# Mutational analysis of a minibinder against a Geofilum sigma factor sensor

The target was a sensor of an ECF-type sigma factor from Geofilum, possibly a single domain of that protein. The site lay on helices and combined many charged side chains with aromatic and aliphatic ones.

Target sequence: MNRFITILLLSVLTQLMIAQDDRSKHDKIEQLKAQKVAFLTEKIGLSSADAQIFWPVYNQYAEKKDSLGEARWRERNQLKEDFDQLSAVEKEKSIDKQIQLKWEEEKMEYDYHKKFKKILSIDQVIKLYDAEHEFKMRLIRQIREIKAEHSGDKGHNRTS

Starting binder sequence: MRFRLSRSERRKMLDENVEIIERFANGDEDDDDEDEEERVAESLDDYSFLEVLVAVAEALARR

In silico complex, binder last:
């Protein structure tokens, strides 16, 4: 049972690259999202019933986090792009907004932490946060593995 | 509540994050690996992170 989740997570990026799959980027992203769901479900120890309650809440959290992150990026990019054209008042307003968006993200994180505690035991909440970190770290490290596999003999026309 | 970047803004954001991950993938220093991995993992949103990873992985596999 756990072997299937481990094999699937460790191989997803590699299999997409090795197979030279013609799937759209959207489909590959959806596969990775499914891998995240499976990885977190296993690491938290979610029953099927608990997963049905948890995942709608987690997905709301993830969407809000992404939206706030994009708003912060836009504000930061606009200040950078327009720096020489902005007045001191406009620069102040921009940096004030960037700090407020950062605060809003942390407040949202805390609000959802309270919601997760209503659904999960405290042990499961800790495992959720550890698993989120581990999932991202494993994918980042896998980029180095893909690079090593494809930069070795890729410049040669020989496949032996 | 559903703020979203324009298509061009999102492309620019993704290109910046791809550059970050590519620098990480090219680094060989052990001291940098631990701190840089954590900074990359913390700096990217869930959707942007996966999109960036797919873009980097496709670029590496082709060349």
């Amino acid at each position: 049972m756990n072997r299937f989740i481990t094999i699937l997570l460790l191989s997803v990026l590699t299999q997409l690259m090795i197979a030279q799959d013609d799937r759209s980027k959207h489909d590959k992203i959806e596969q990775l999202k499914a891998q995240k769901v499976a990885f977190l479900t296993e690491k938290i120890g979610l029953s099927s019933a608990d997963a049905q309650i948890f995942w709608p809440v987690y997905n709301q959290y993830a969407e809000k986090k992404d939206s706030l992150g994009e708003a912060r990026w836009r504000e930061r990019n606009q200040l950078k792009e327009d720096f020489d054209q902005l007045s001191a008042v406009e620069k102040e307003k921009s940096i004030d907004k960037q700090i407020q968006l950062k605060w809003e993200e942390e407040k949202m994180e805390y609000d959802y932490h309270k919601k997760f505690k209503k659904i999960l035991s405290i042990d499961q909440v800790i495992k959720l946060y550890d698993a989120e970190h581990e999932f991202k770290m494993r994918l980042i490290r896998q980029i180095r593995e893909i690079k090593a596999e494809h930069s070795g003999d890729k410049g040669h026309n020989r496949t032996s | 509540m559903r703020f979203r970047l324009s298509r061009s803004e999102r492309r620019k954001m993704l290109d910046e994050n791809v550059e970050i991950i590519e620098r990480f993938a090219n680094g060989d220093e052990d001291d940098d690996d631990e701190d840089e991995e954590e900074r990359v993992a913390e700096s990217l949103d869930d959707y942007s992170f996966l999109e960036v990873l797919v873009a980097v992985a496709e670029a590496l596999a082709r060349r």

The 63-residue binder had three helices. Its N-terminal loop and helix 1 lay against target Trp73 and Arg74, helix 2 met target Lys136 and Arg141, and helix 3 reached target Ile29, Leu32 and Leu139. Each candidate was made by mutating the running best and was compared with it. All structures and binding outcomes were computed, not measured.

## Candidate 1

Arg2Val + Met13Trp + Leu53Ile + Ala61Asn scored about level with the starting design, which remained the running best. Trp13 kept the packing of methionine against target Trp73, while Val2 made no lasting contact. In a shifted pose, Ile53 exchanged target Leu139 and Ile143 for Ile29, Leu32 and Lys33, and Asn61 hydrogen-bonded to target Asp21. Gains and losses may have cancelled.

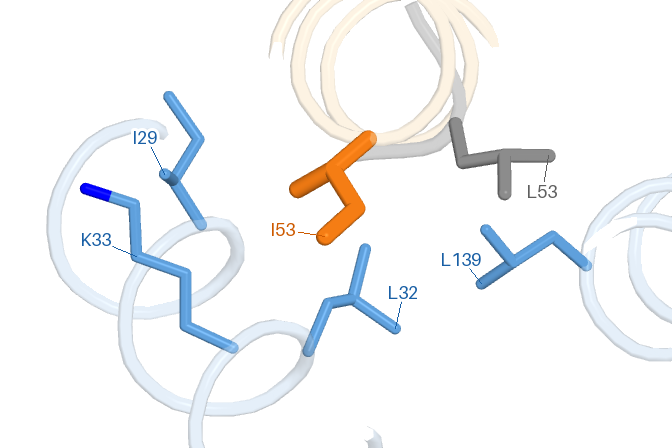
Leu53Ile near target Ile29, Leu32, Lys33 and Leu139, with the old binder overlaid on the new pose (old side chain gray, new orange, target residues blue). These views use one predicted model apiece and draw its polar contacts as dashes; some don't hold up in repeat predictions, and the text doesn't count them.

## Candidate 2

Tyr47Leu made no appreciable difference to the score and was not retained. This loop residue traded packing and a backbone hydrogen bond with target Asp66 for a backbone hydrogen bond with target Lys136 as the pose moved. The aromatic ring appeared dispensable at this stage.

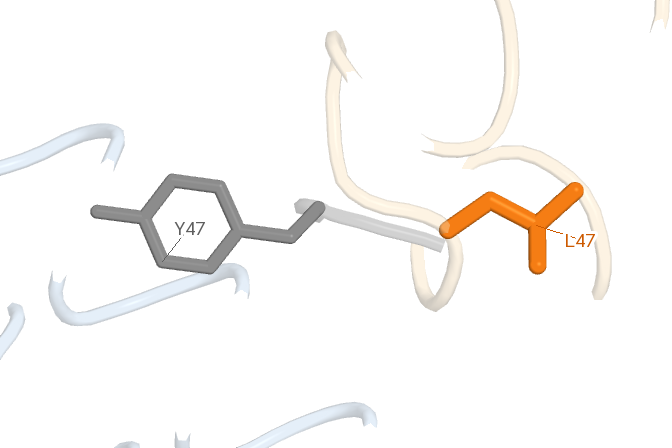
Tyr47Leu, with the old binder overlaid on the new pose and no target residue close enough to draw.

## Candidate 3

Leu60Thr was neutral by the score and was set aside. Leucine in helix 3 had rested on target Ile146 and Lys147, whereas the smaller threonine touched target Met17, Lys147 and His150. A large hydrophobic side chain was apparently not required here.

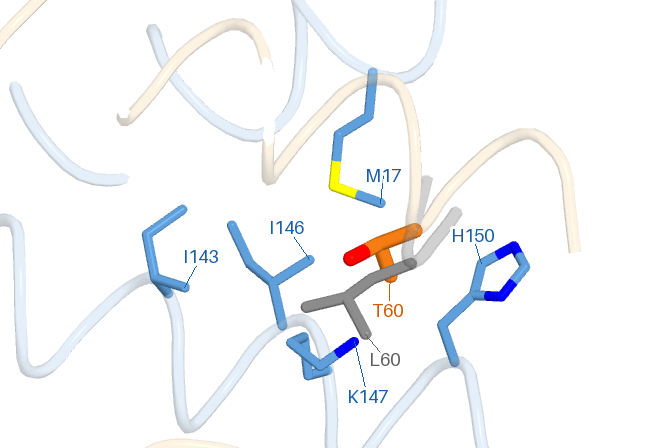
Leu60Thr with target Met17, Ile143, Ile146, Lys147 and His150.

## Candidate 4

Arg2Leu + Glu34Asp + Leu60Gln was superior by the score and became the running best. Arg2 had only grazed the target, but Leu2 packed on target Glu63 and Lys64, presumably along their aliphatic stems. Gln60 replaced leucine's packing with a backbone hydrogen bond to target His150. Position 34 had no steady contact in either form. The individual contributions were not separated.

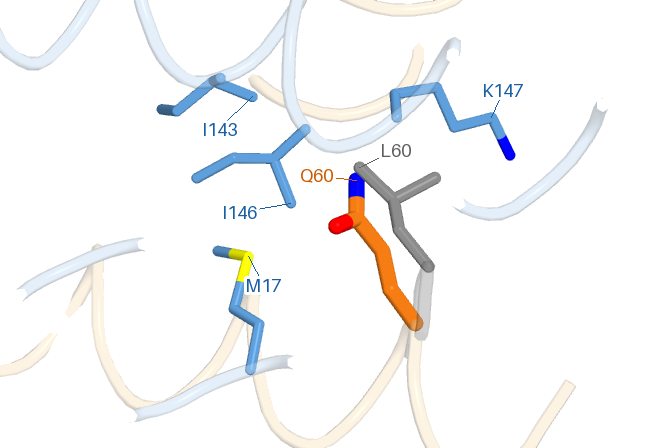
Leu60Gln with target Met17, Ile143, Ile146 and Lys147.

## Candidate 5

Ala25Glu + Asp33Glu was predicted to destabilize the complex and was discarded. Ala25 in helix 1 had packed on target Lys147, but neither new glutamate found a steady partner. Binder Phe24 also lost its packing on target Ile140 and Arg144, which may have outweighed new contacts formed nearby.

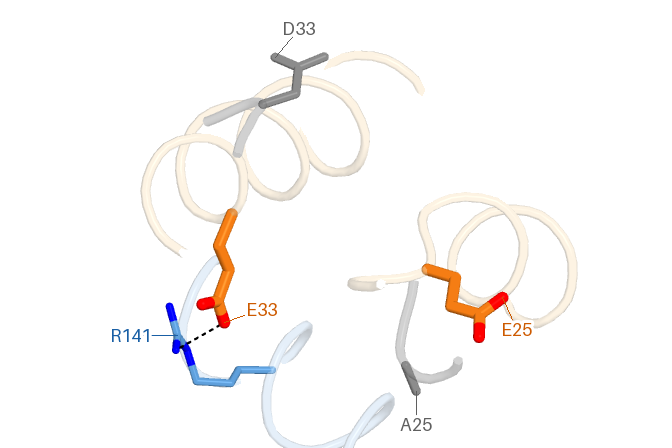
Ala25Glu + Asp33Glu with target Arg141, the old binder overlaid on the new pose.

## Candidate 6

Phe24Tyr + Ala25Glu + Glu37Val + Ser48Pro proved superior by the score, and all four mutations were carried forward. Val37 in helix 2 gave up a salt bridge to target Arg141 but added packing on target Ile140, and in the shifted pose binder Asp34 took over that bridge. Pro48 packed on target Asp66, Gly69 and Glu70, where serine had made no steady contact, and may have stiffened the loop. Tyr24 kept only the backbone hydrogen bond to target Arg144, a residue that Glu25 just brushed.

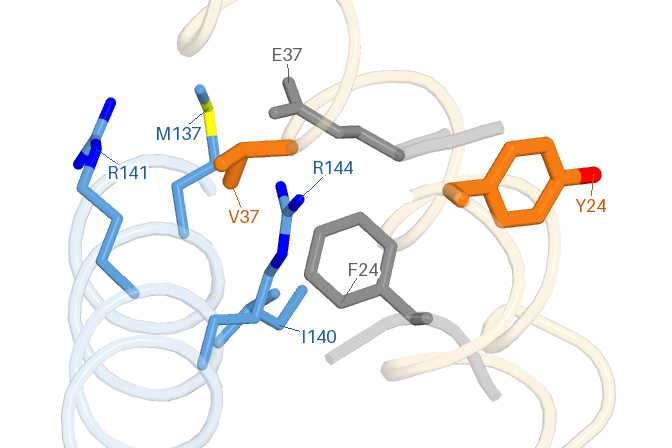
Glu37Val and Phe24Tyr with target Met137, Ile140, Arg141 and Arg144.

## Candidate 7

Arg11Asp + Lys12Trp + Asp33Gln was far inferior by the score and was rejected. No reliable binding arrangement was predicted. Lys12 in helix 1 had packed on target Trp73, hydrogen-bonded to Asn77 and formed a salt bridge with Glu81, which tryptophan could not replace. That loss possibly outweighed any relief from removing binder Arg11 from beside the like-charged target Lys25. Binder Asp33 had been marginal to the interface.

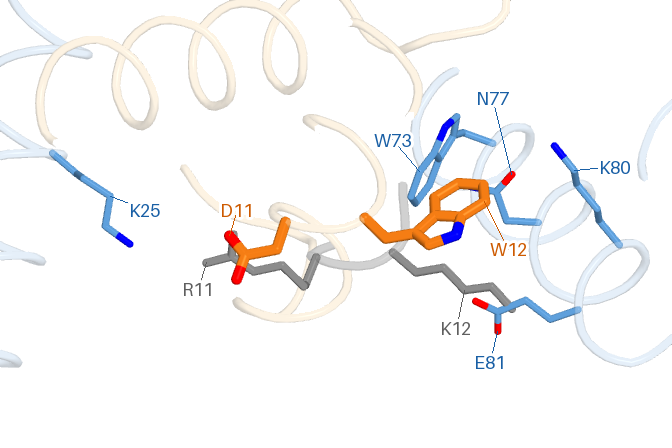
Lys12Trp and Arg11Asp with target Lys25, Trp73, Asn77, Lys80 and Glu81.

## Candidate 8

Arg10Gln + Tyr47Arg was predicted to destabilize the complex severely and was dropped. The model no longer placed the binder with confidence. Arg10 had formed a salt bridge with target Glu70, and Tyr47 by now packed on target Trp73. Either neutralizing the first or putting a charge at the second could have been responsible.

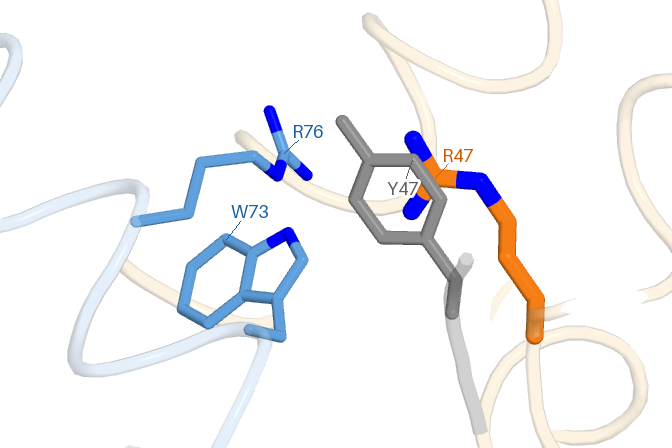
Tyr47Arg with target Trp73 and Arg76.

## Candidate 9

Leu5Phe + Glu9Leu + Ala41Lys scored far below the running best and was not kept. The pose shifted, and Phe5 and Leu9 both stayed on target Trp73 but left Arg74. Lys41 lost alanine's packing and backbone hydrogen bond with target Lys136, perhaps because a long cation was unwelcome beside another lysine.

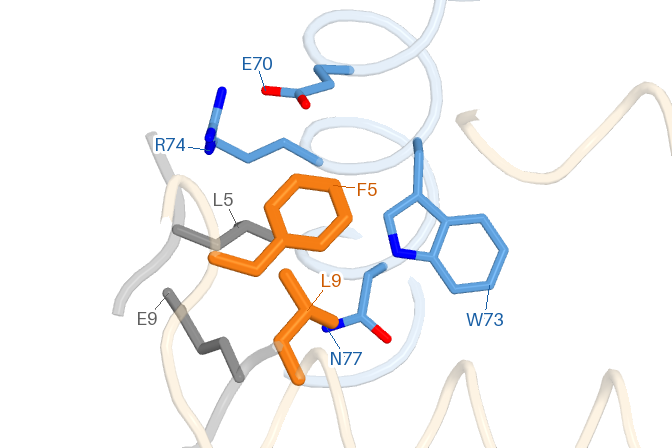
Leu5Phe and Glu9Leu with target Glu70, Trp73, Arg74 and Asn77, the old binder overlaid on the new pose.

## Candidate 10

Met13Phe + Glu38Asn + Arg63Lys was greatly inferior by the score and was discarded, with no dependable pose. The original residues had packed on target Trp73, hydrogen-bonded to target His133 and packed on target His150, respectively. Since candidate 1 had tolerated an aromatic at position 13 and lysine resembles arginine, shortening and neutralizing Glu38 was a plausible, unproven cause.

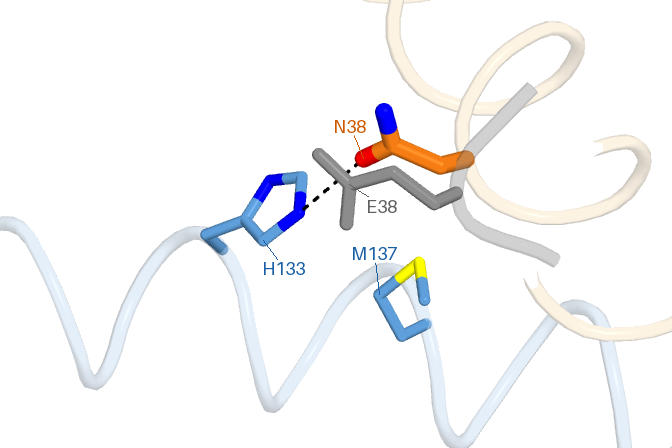
Glu38Asn with target His133 and Met137.

## Candidate 11

Ala61Leu was predicted to stabilize the complex and entered the running best. Near the end of helix 3, alanine had touched only target Lys25, whereas leucine reached Ser24 as well. The larger nonpolar side chain probably covered more surface, enough to offset the lost contact between binder Ala57 and target Ile29.

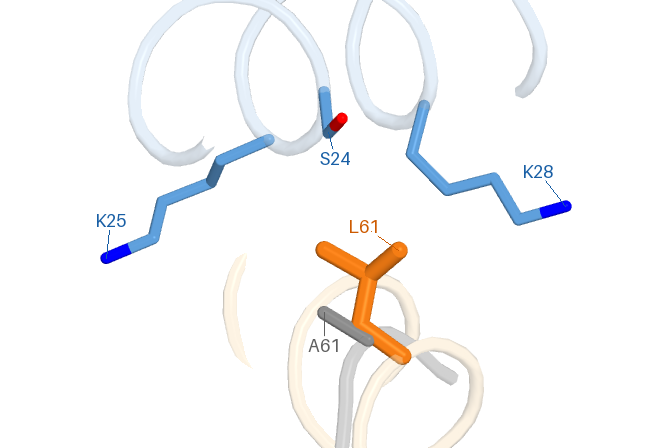
Ala61Leu with target Ser24, Lys25 and Lys28.

## Candidate 12

Glu22Asp + Glu25Trp + Leu53Trp was inferior by the score and was not adopted. Asp22 lost contact with target Lys147, and Trp25 replaced a salt bridge to that lysine with broader packing. Trp53 kept target Leu32 and Leu139, hydrogen-bonded to the latter's backbone and reached Ile143. However, the pose shifted and binder Ile21, Pro48 and Phe49 each lost a contact, suggesting that the added bulk displaced other packing.

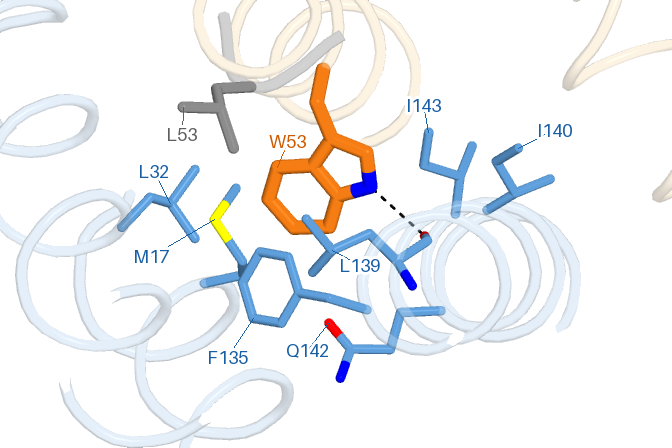
Leu53Trp with target Met17, Leu32, Phe135, Leu139, Ile140, Gln142 and Ile143.

## Candidate 13

Glu38Ser was predicted to destabilize the complex strongly, and glutamate was retained. The hydrogen bond from helix 2 to target His133 disappeared, as did the contacts of binder Lys12 with target Asn77 and binder Glu36 with target Arg144. This single mutation showed that the position mattered, probably because glutamate had the reach to engage the histidine.

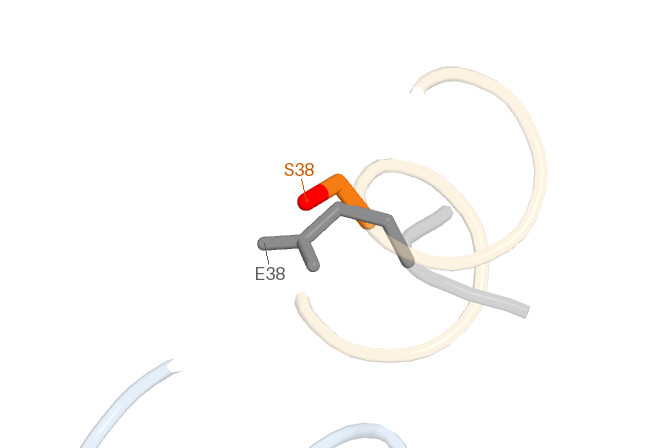
Glu38Ser, with the old binder overlaid on the new pose and no target residue within drawing range.

## Candidate 14

Leu5Lys + Glu16Leu + Ala41Glu was far inferior by the score and was rejected. The prediction settled on no credible arrangement. Lys5 put a charge where leucine had nestled among target Glu70, Trp73 and Arg74, and Leu16 could not reproduce glutamate's hydrogen bond to target Trp73. Glu41 enlarged the alanine facing target Lys136. Any of these could have contributed.

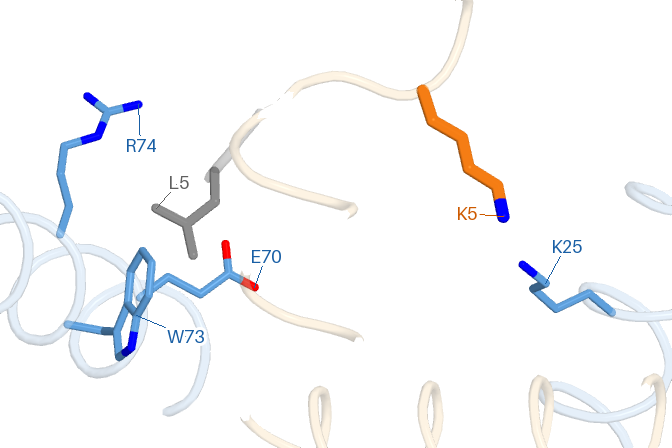
Leu5Lys with target Lys25, Glu70, Trp73 and Arg74, the variant overlaid on the earlier design's pose.

## Candidate 15

Phe3Gly + Glu22Gln + Ala41Tyr + Leu50Ile brought a large predicted destabilization and was abandoned. Gly3 removed a ring that had covered target Glu70, Ala71 and Arg74, and Tyr41 lost target Lys136 as the pose changed. Gln22 moved from target Lys147 to Arg144, while position 50 remained peripheral. Positive, negative and aromatic replacements of Ala41 had now all accompanied large losses, hinting at limited room, although none was tested alone.

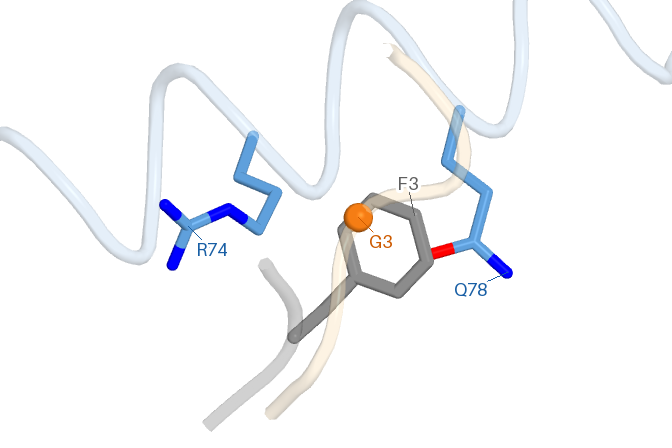
Phe3Gly with target Arg74 and Gln78, the old binder overlaid on the new pose.

## Candidate 16

With Ala59Val + Arg63Leu, the candidate was superior by the score and replaced the running best. Val59 contacted target Ile143 in place of Ile146. The terminal Leu63 surrendered a salt bridge to target Glu149 but packed on Ile143, Ile146 and Lys147. Binder Glu25 also gained target Ile143, suggesting that fuller burial of this nonpolar patch outweighed the lost polar contacts.

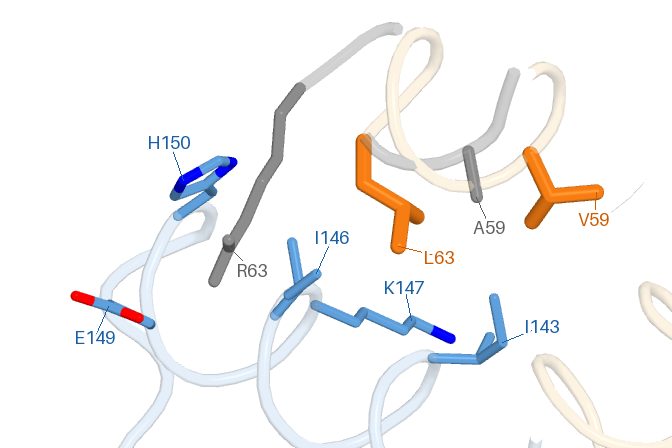
Arg63Leu and Ala59Val with target Ile143, Ile146, Lys147, Glu149 and His150.

## Candidate 17

Phe49Met left the score essentially unchanged, so phenylalanine stayed. At the start of helix 3, methionine preserved packing on target Phe135 and the backbone hydrogen bond to Asp66, but lost Lys36, Lys136 and Leu139. The contacts did not explain why this cost so little.

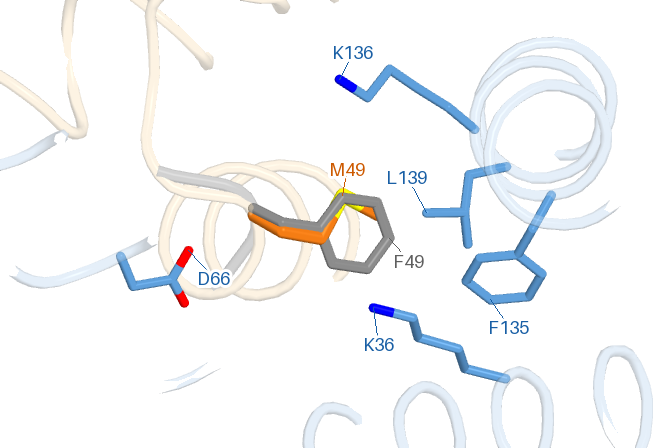
Phe49Met with target Lys36, Asp66, Phe135, Lys136 and Leu139.

## Candidate 18

Met1Arg + Glu38Asp + Leu53Gln was markedly inferior by the score and was discarded. Arg1 gained a salt bridge to target Asp66 in a shifted pose, but the polar Gln53 only skimmed target Leu32 and Leu139, on which leucine had packed. Asp38 lost target His133 despite keeping the negative charge, consistent with a need for glutamate's length.

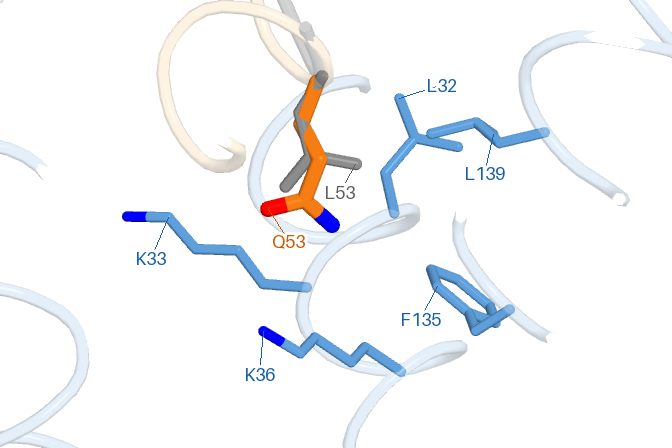
Leu53Gln with target Leu32, Lys33, Lys36, Phe135 and Leu139.

## Final design and preferences of the site

Candidate 16 was the overall best. It combined the mutations of candidates 4, 6, 11 and 16, was far superior to the starting design by the score, and had a confidently predicted interface.

Final binder sequence: MLFRLSRSERRKMLDENVEIIERYENGDEDDDDDDEVERVAESLDDYPFLEVLVAVAEVQLRL

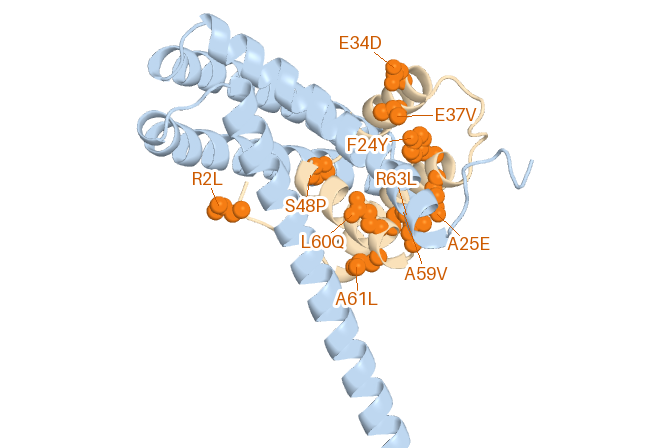
The final complex, with the target pale blue, the binder pale orange and side chains differing from the start as orange spheres.

The predictions favored moderately sized nonpolar side chains over the target's aliphatic surfaces: binder Val37 at target Met137 and Ile140, Leu53 at target Leu32 and Leu139, Val59 and Leu63 around target Ile143, and Leu61 along target Lys25. Around target Trp73 and Arg74, they favored retaining the packing of binder Phe3, Leu5, Met13 and Tyr47. Binder Pro48 and Phe49 lay at target Asp66, with methionine tolerated at position 49.

The favored polar pairings joined binder Glu38 to target His133, binder Glu16 to target Trp73, and binder Arg10 and Lys12 to target Glu70 and Glu81, respectively. Acidic binder residues met target Arg74, Lys136, Arg141 and Arg144.

The predictions disfavored shortening binder Glu38, enlarging Ala41, placing a bulky or polar residue at position 53, and stripping the contacts around target Trp73. Of these warnings, only the first rested on a single mutation; the others were inferred from combinations.